Side-chain swaps in a nanobody directed at a bacterial YybH family protein

Target, a bacterial YybH family protein: MPANEPEQLHRLFEQAFNAGDLEALMELYEPDAALIPQPGVTVEGSDGIREALRWFLDRRGQISLDTTLSLRVGDLAYLSNRWTLTGGTMPDGSPAALGATTAEVARRQDDGSWLYVIDNAWGDQATA

Starting nanobody (VHH): EVQLVESGGGLVQAGGSLRLSCVASGITFLSYSMAWYRQPPGNERDWVATIAGDQTYYADSVKGRFTVSRDNAKNTLYLQMNSLEPEDTATYYCWDFVRQIWGQGTLVTVSS

Backbone model:
């Protein structure tokens, strides 16, 4: 189901992530979108985003996204959510317990749906 | 550049207590998730404790004896270690998973 409002991206992301559905997650991004999967690192385009998302899915945890800001101006939206990933396992076997507040830009498509253009998963964790 | 610096290690008798600190510099805030690891002499690095937001997690071997906490205003992560046993002897490291950085380590020696 496409996002008809920008903040619906957060619900769709949570659903797809918790279902382990990488292809559904990839459908939430424009083909040339940028993702910041860790502070100081930017990946661009579908191949980079897919690799980053697969790493998070491989933790086998559950993600929760709570929208904290949705600000729409025309065909652009600035979004933020508080996310947590729990219940999974880091590569070394320790508990996966991650989280941050995002900074995201979404864009309205010709069919009226919304997709991510910029997804900074670590918006409150800026590097110096 | 971001740096993690541990302190508070030393020699202590079995049954004693120590408080370790890990001060982060070069950042405005500690990461949501911070962890303590330890490396016993001649062994691999083992996970000890994680603090993520308001939640804390502990390895079975330290549960009930160790407490992880933090002071975000000071960018400092703490590990309170009580009822220390000789098996707790190790170099203790703080870890920031998000930034992929380790501290330098601080040695804790627990004597019989």
């Amino acid at each position: 189901m496409p996002a008809n409002e920008p903040e619906q991206l957060h619900r769709l992301f949570e659903q797809a992530f918790n279902a382990g559905d990488l292809e559904a997650l990839m459908e939430l991004y424009e083909p040339d979108a940028a993702l910041i999967p860790q502070p100081g690192v930017t990946v661009e385009g579908s191949d980079g985003i897919r690799e980053a998302l697969r790493w998070f899915l491989d933790r086998r945890g559950q993600i929760s996204l709570d929208t904290t800001l949705s600000l729409r101006v025309g065909d652009l939206a600035y979004l933020s959510n508080r996310w947590t990933l729990t219940g999974g396992t880091m590569p070394d076997g320790s508990p996966a317990a991650l989280g941050a507040t995002t900074a995201e830009v979404a864009r309205r498509q010709d069919d009226g749906s919304w997709l991510y253009v910029i997804d900074n998963a670590w918006g409150d964790q800026a590097t110096a | 550049e971001v740096q993690l610096v541990e302190s508070g290690g030393g020699l202590v008798q079995a049954g004693g207590s120590l408080r370790l600190s890990c001060v982060a510099s070069g950042i405005t805030f500690l990461s949501y998730s911070m962890a303590w690891y330890r490396q016993p002499p001649g062994n691999e690095r083992d996970w000890v404790a994680t603090i993520a937001g308001d939640q804390t997690y502990y390895a079975d071997s330290v549960k009930g004896r160790f407490t992880v906490s933090r002071d975000n205003a000071k960018n400092t992560l703490y590990l309170q270690m009580n009822s220390l046993e000789p098996e707790d002897t190790a170099t203790y490291y703080c870890w920031d998973f998000v930034r992929q950085i380790w501290g330098q380590g601080t040695l804790v020696t627990v004597s019989s």

Residues are numbered sequentially along each chain, not by an antibody scheme. All structures and changes in binding described here are predictions, and none has been measured.

The site on the target consists of strand residues Thr84, Leu98 and Gly99 and loop residues around Pro39, from Met90 to Ala97, and from Trp122 to the C-terminus. The nanobody meets it with all three binding loops (CDR1 to CDR3) and with its framework, where Tyr37 hydrogen-bonds to target Asp92 and Trp47 rests on target Ser94 and Pro95. Each trial modifies the template, the best design so far, and is compared with it.

Trial 1. Y57H, in CDR2, underperforms the starting design in silico. Binder Tyr57 lies against target Pro95 and Ala97, whereas the histidine variant cannot be placed reliably on the target. A smaller, more polar ring probably covers this nonpolar patch less well.

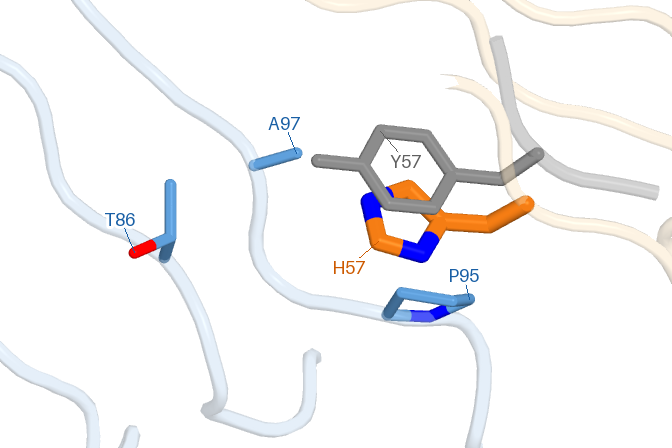
Y57H beside target Thr86, Pro95 and Ala97, with the old side chain in gray, the new one in orange and target residues in blue. The close-ups each come from a single predicted structure, whose polar contacts are dashed; a bond that most other predictions lack is treated as absent in the text.

Trial 2. R99W, in CDR3, is predicted to boost binding and becomes the template. Binder Arg99 only grazes target Gln125 and Ala126, while tryptophan settles against both and also against Pro39 and Thr127. Its broad, rigid ring seems to suit this uncharged surface better than a flexible cation. Elsewhere, binder Gly26 gains a main-chain hydrogen bond with target Ala128, and binder Gln100 bonds to target Gln38.

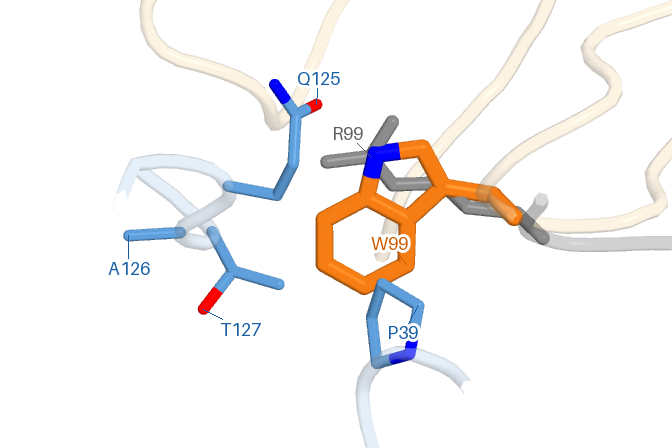
R99W with target Pro39, Gln125, Ala126 and Thr127.

Trial 3. Y57A scores far below the template. Alanine removes the CDR2 ring that covers target Pro95 and Ala97, and no dependable complex emerges. Together with the histidine result, this suggests that the patch needs a large aromatic face.

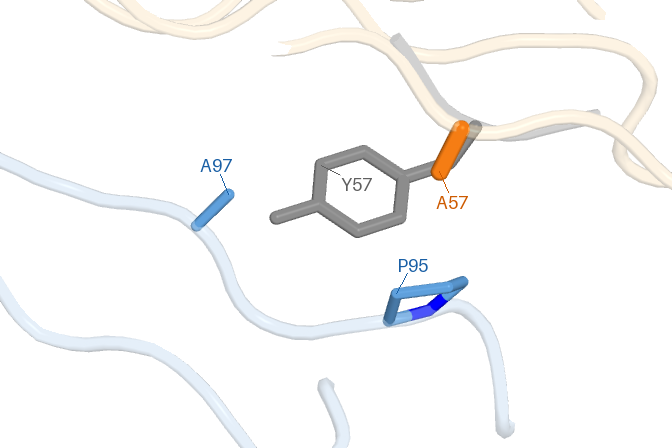
Y57A next to target Pro95 and Ala97.

Trial 4. Q100T, in CDR3, leaves predicted binding about the same and is not adopted. Threonine keeps the hydrogen bond to target Gln38 but not glutamine's packing against it, and binder Tyr37 loses its packing on target Asp92. A shorter polar side chain appears sufficient here.

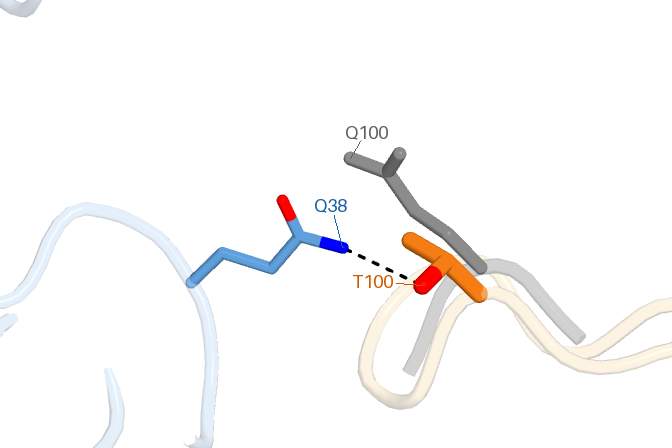
Q100T and target Gln38.

Trial 5. With F29V/F97D, the modelled interaction gets weaker. In CDR1, Phe29 leans on target Asp124, which valine hardly reaches. In CDR3, Phe97 lies against target Met90 and Leu98, while aspartate makes little contact with either. Binder Thr28 and Tyr32 gain contacts, but binder Trp99 leaves target Ala126 and the bond to target Gln38 is lost. A charge beside hydrophobic residues is a plausible cost, though the two swaps are not separated.

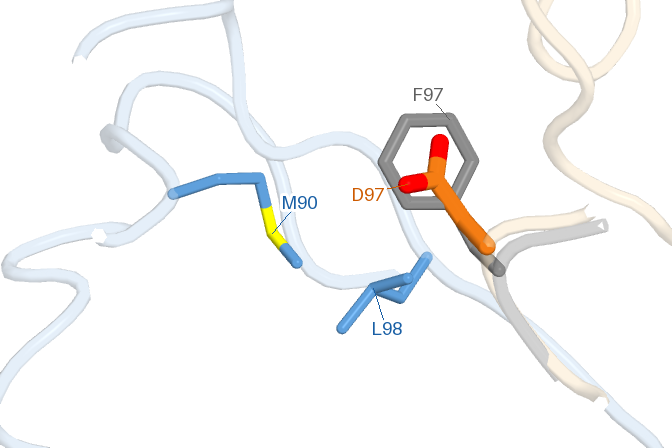
F97D beside target Met90 and Leu98.

Trial 6. S31F/F97S is expected to be a much weaker binder. The pair adds bulk in CDR1, where Ser31 only brushes target Gln125, and removes the CDR3 ring from target Met90 and Leu98. The variant has no trustworthy binding pose, and either swap could be responsible.

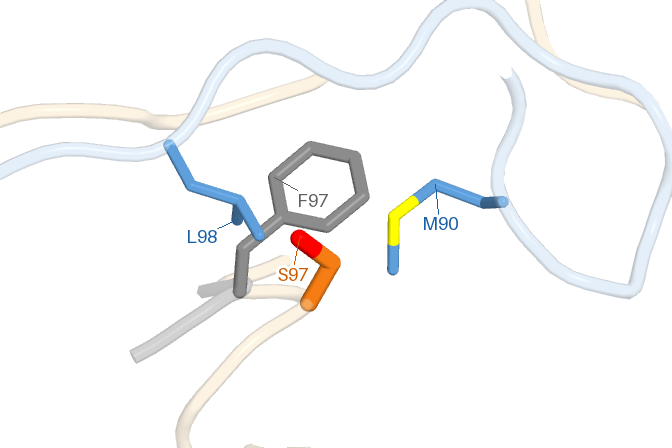
F97S with target Met90 and Leu98.

Trial 7. F29N scores level with the template and is not carried forward. Asparagine makes no lasting contact with the target, so the CDR1 packing on target Asp124 disappears, while binder Thr28 picks up target Ala128. The Phe29 ring seems dispensable, which points toward F97D as the likelier cost in trial 5.

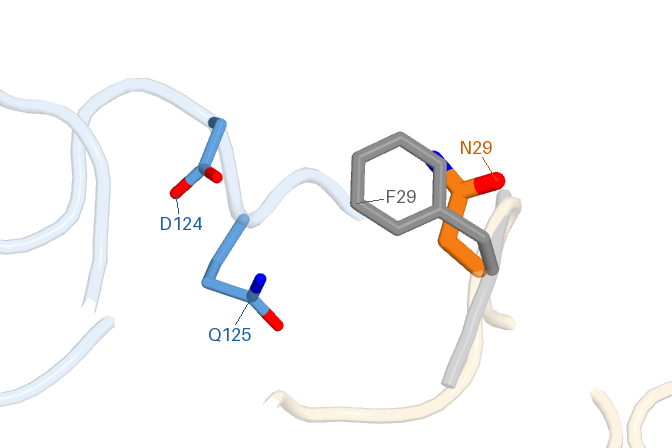
F29N near target Asp124 and Gln125.

Trial 8. Y32N is predicted to diminish binding sharply. Tyr32 of CDR1 spans the target's strand residues Thr84, Leu98 and Gly99, and with asparagine the pose becomes uncertain. Glycine leaves a flat, exposed spot on a strand, which a ring can probably cover better than a short amide.

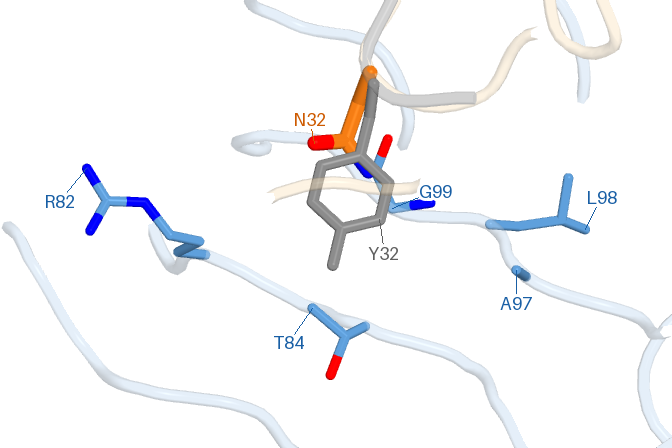
Y32N among target Arg82, Thr84, Ala97, Leu98 and Gly99.

Trial 9. T28M, in CDR1, underperforms in silico. Threonine makes only slight contact with target Ala126, while methionine packs against it. The contacts therefore do not explain the loss.

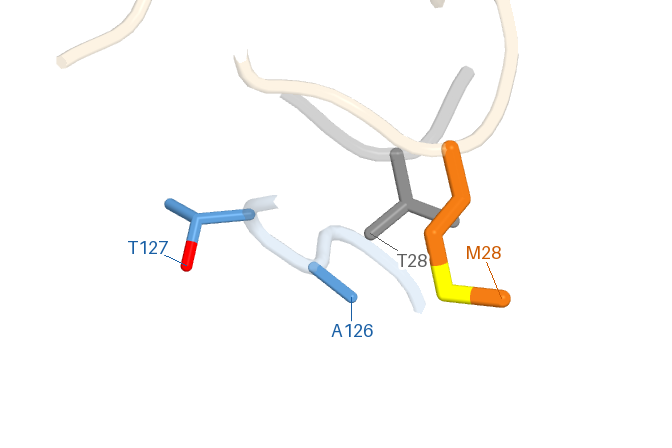
T28M beside target Ala126 and Thr127.

Trial 10. S33W makes the modelled interaction much weaker. Ser33 of CDR1 hydrogen-bonds to the backbone of target Ala97, and the tryptophan variant finds no reliable placement. The swap removes the hydroxyl and probably adds more bulk than fits so close to the target's main chain.

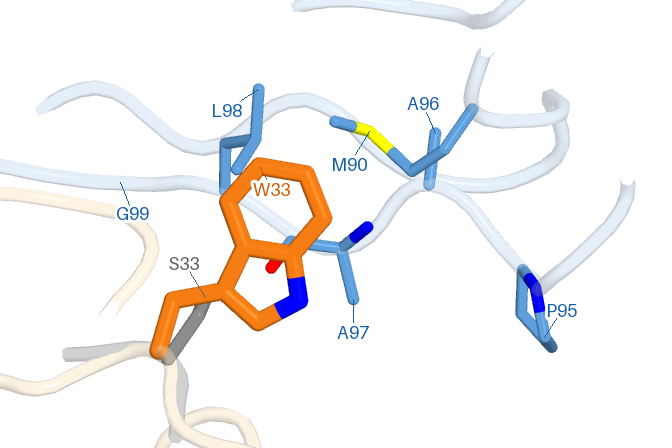
S33W, laid onto the earlier design's pose, with target Met90 and Pro95 to Gly99.

Trial 11. S33G falls far below the template in predicted binding. Glycine cannot make serine's bond and scarcely meets target Ala97. Binder Tyr32, Tyr37 and Phe97 gain contacts, but binder Tyr57 leaves target Ala97 and the bond to target Gln38 is lost. Small size alone is thus not enough, and the hydroxyl itself appears to matter.

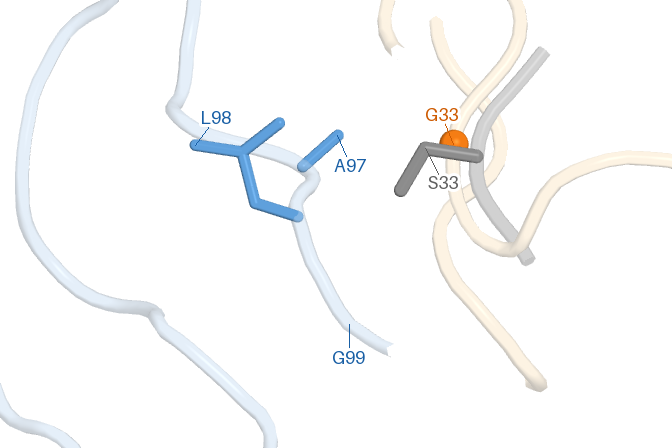
S33G with target Ala97, Leu98 and Gly99.

Trial 12. V98A, in CDR3, outperforms the template in silico and replaces it. Alanine retains valine's contacts with target Pro39 and Trp122 but not with Gln125. Binder Trp99 now hydrogen-bonds to target Gln125 and, through the backbone, to target Gln38, while binder Thr28 pairs main chain to main chain with target Ala126. The smaller side chain may let the neighboring residues seat more closely.

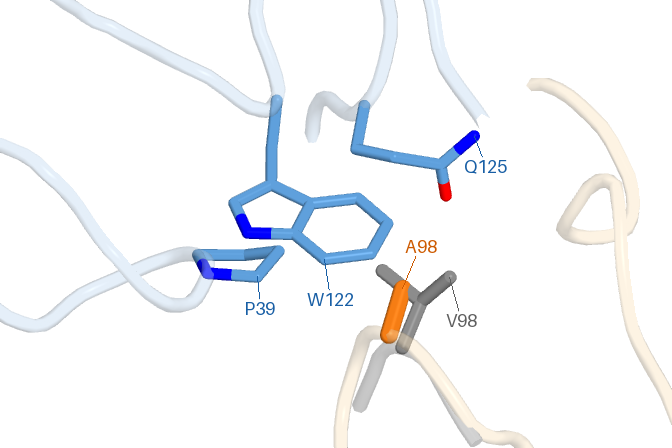
V98A against target Pro39, Trp122 and Gln125.

Trial 13. I27S/A52R is predicted to weaken binding greatly. Ile27 of CDR1 lightly touches the target's tail from Ala126 to Ala128, and Ala52 of CDR2 sits against target Ala97. The variant yields no credible pose. Arginine may crowd a snug contact, but serine could also unsettle CDR1, so the cause remains open.

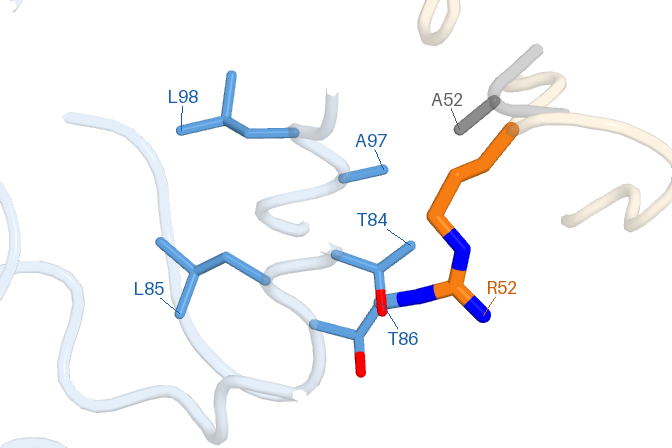
A52R with target Thr84, Leu85, Thr86, Ala97 and Leu98.

Trial 14. Y32Q scores below the template. Glutamine keeps the CDR1 contact with target Gly99 but loses tyrosine's contacts with target Thr84 and Leu98. As with asparagine, an amide seems a poor substitute for a ring across these strands.

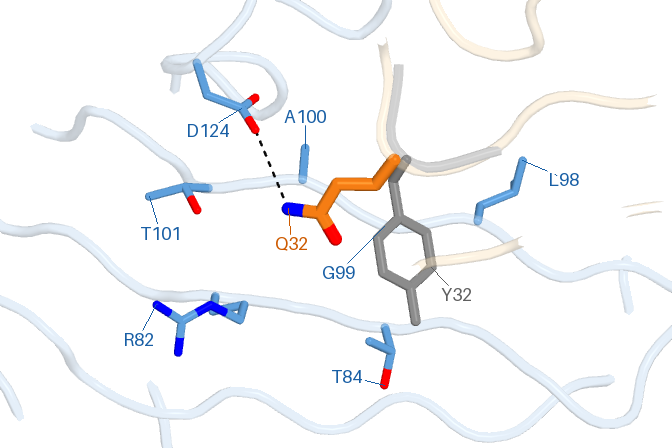
Y32Q near target Thr84, Leu98, Gly99 and their neighbors.

Trial 15. S31G/F97Y is expected to be a stronger binder and becomes the template. Glycine gives up the hydrogen bond that binder Ser31 by now makes to target Gln125, while Tyr97 preserves the aromatic packing on target Met90 and Leu98. Binder Ala98 gains contact with target Gln125, and binder Tyr37 loses packing on target Asp92. The gain cannot be assigned to either swap alone.

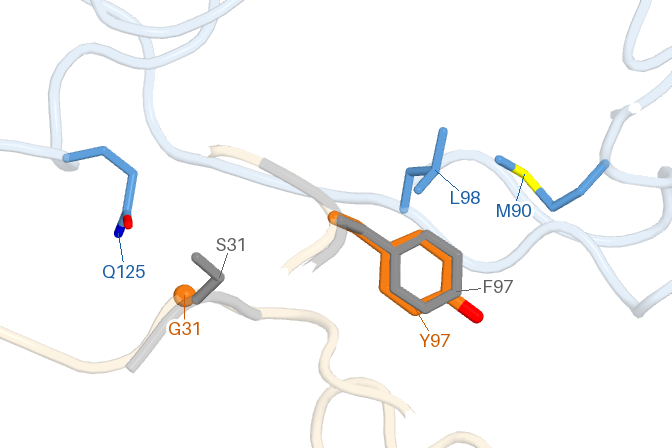
F97Y and S31G with target Met90, Leu98 and Gln125.

Trial 16. S33N heavily underperforms in silico. Asparagine packs against target Leu98 and bonds to the backbone of target Gly99 instead of Ala97. Binder Thr28 loses a bond to the backbone of target Ala126, and binder Ala98 parts from target Gln125. The longer side chain may shift the fit, so a different hydrogen bond does not appear to replace serine's.

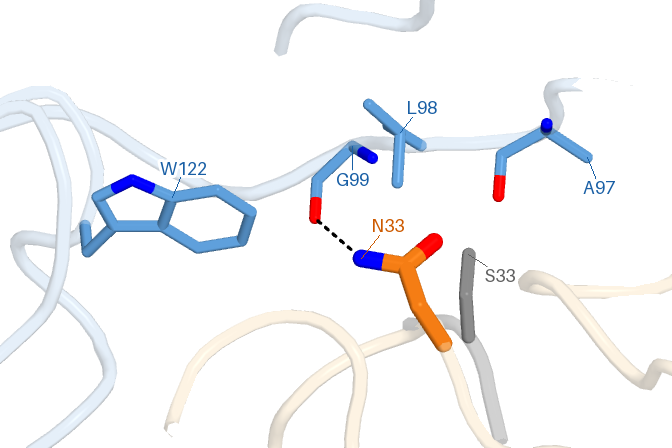
S33N beside target Ala97, Leu98, Gly99 and Trp122.

Trial 17. With A98F, in CDR3, the modelled interaction gets far weaker. Alanine contacts target Pro39, Trp122 and Gln125, but phenylalanine retains only Trp122. Although binder Phe29 gains target Gln125, binder Gly26 and Thr28 lose their bonds to the target's tail. Consistent with trial 12, bulk here seems to hold the surrounding residues off the target.

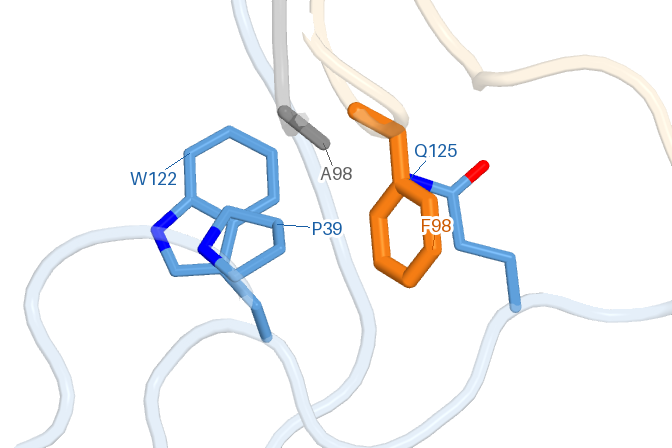
A98F with target Pro39, Trp122 and Gln125.

The best design is the template from trial 15, carrying S31G/F97Y/V98A/R99W. It scores far above the starting nanobody in silico, and its interface is modelled with confidence.

Final sequence: EVQLVESGGGLVQAGGSLRLSCVASGITFLGYSMAWYRQPPGNERDWVATIAGDQTYYADSVKGRFTVSRDNAKNTLYLQMNSLEPEDTATYYCWDYAWQIWGQGTLVTVSS

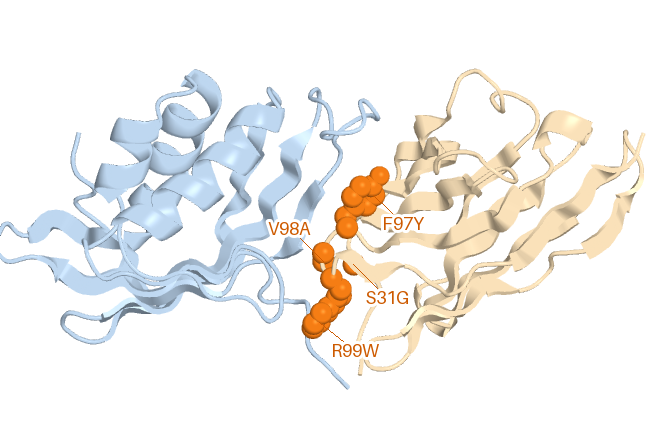
The final complex, with the target in pale blue, the binder in pale orange and side chains that differ from the start as orange spheres.

Against this target, the predictions favor aromatic side chains on separate patches: binder Tyr32 on target Thr84, Leu98 and Gly99, binder Tyr57 on target Pro95 and Ala97, and binder Trp99 on target Pro39, Gln125 and Ala126. A ring at binder position 97 also appears to suit target Met90 and Leu98, though it is changed only in paired swaps. Between these patches they favor small residues: serine at binder position 33 for its bond to the backbone of target Ala97, and alanine at binder position 98 against target Pro39 and Trp122.

At the edge, binder Gly26 and Thr28 bond to the backbone of the target's tail, position 100 accepts glutamine or threonine opposite target Gln38, and position 29 tolerates asparagine. Framework Tyr37 and Trp47 contact the target but are not varied. The predictions argue against smaller or more polar replacements for the binder's aromatic anchors, glycine or larger residues at position 33, bulk at position 98 and methionine at position 28.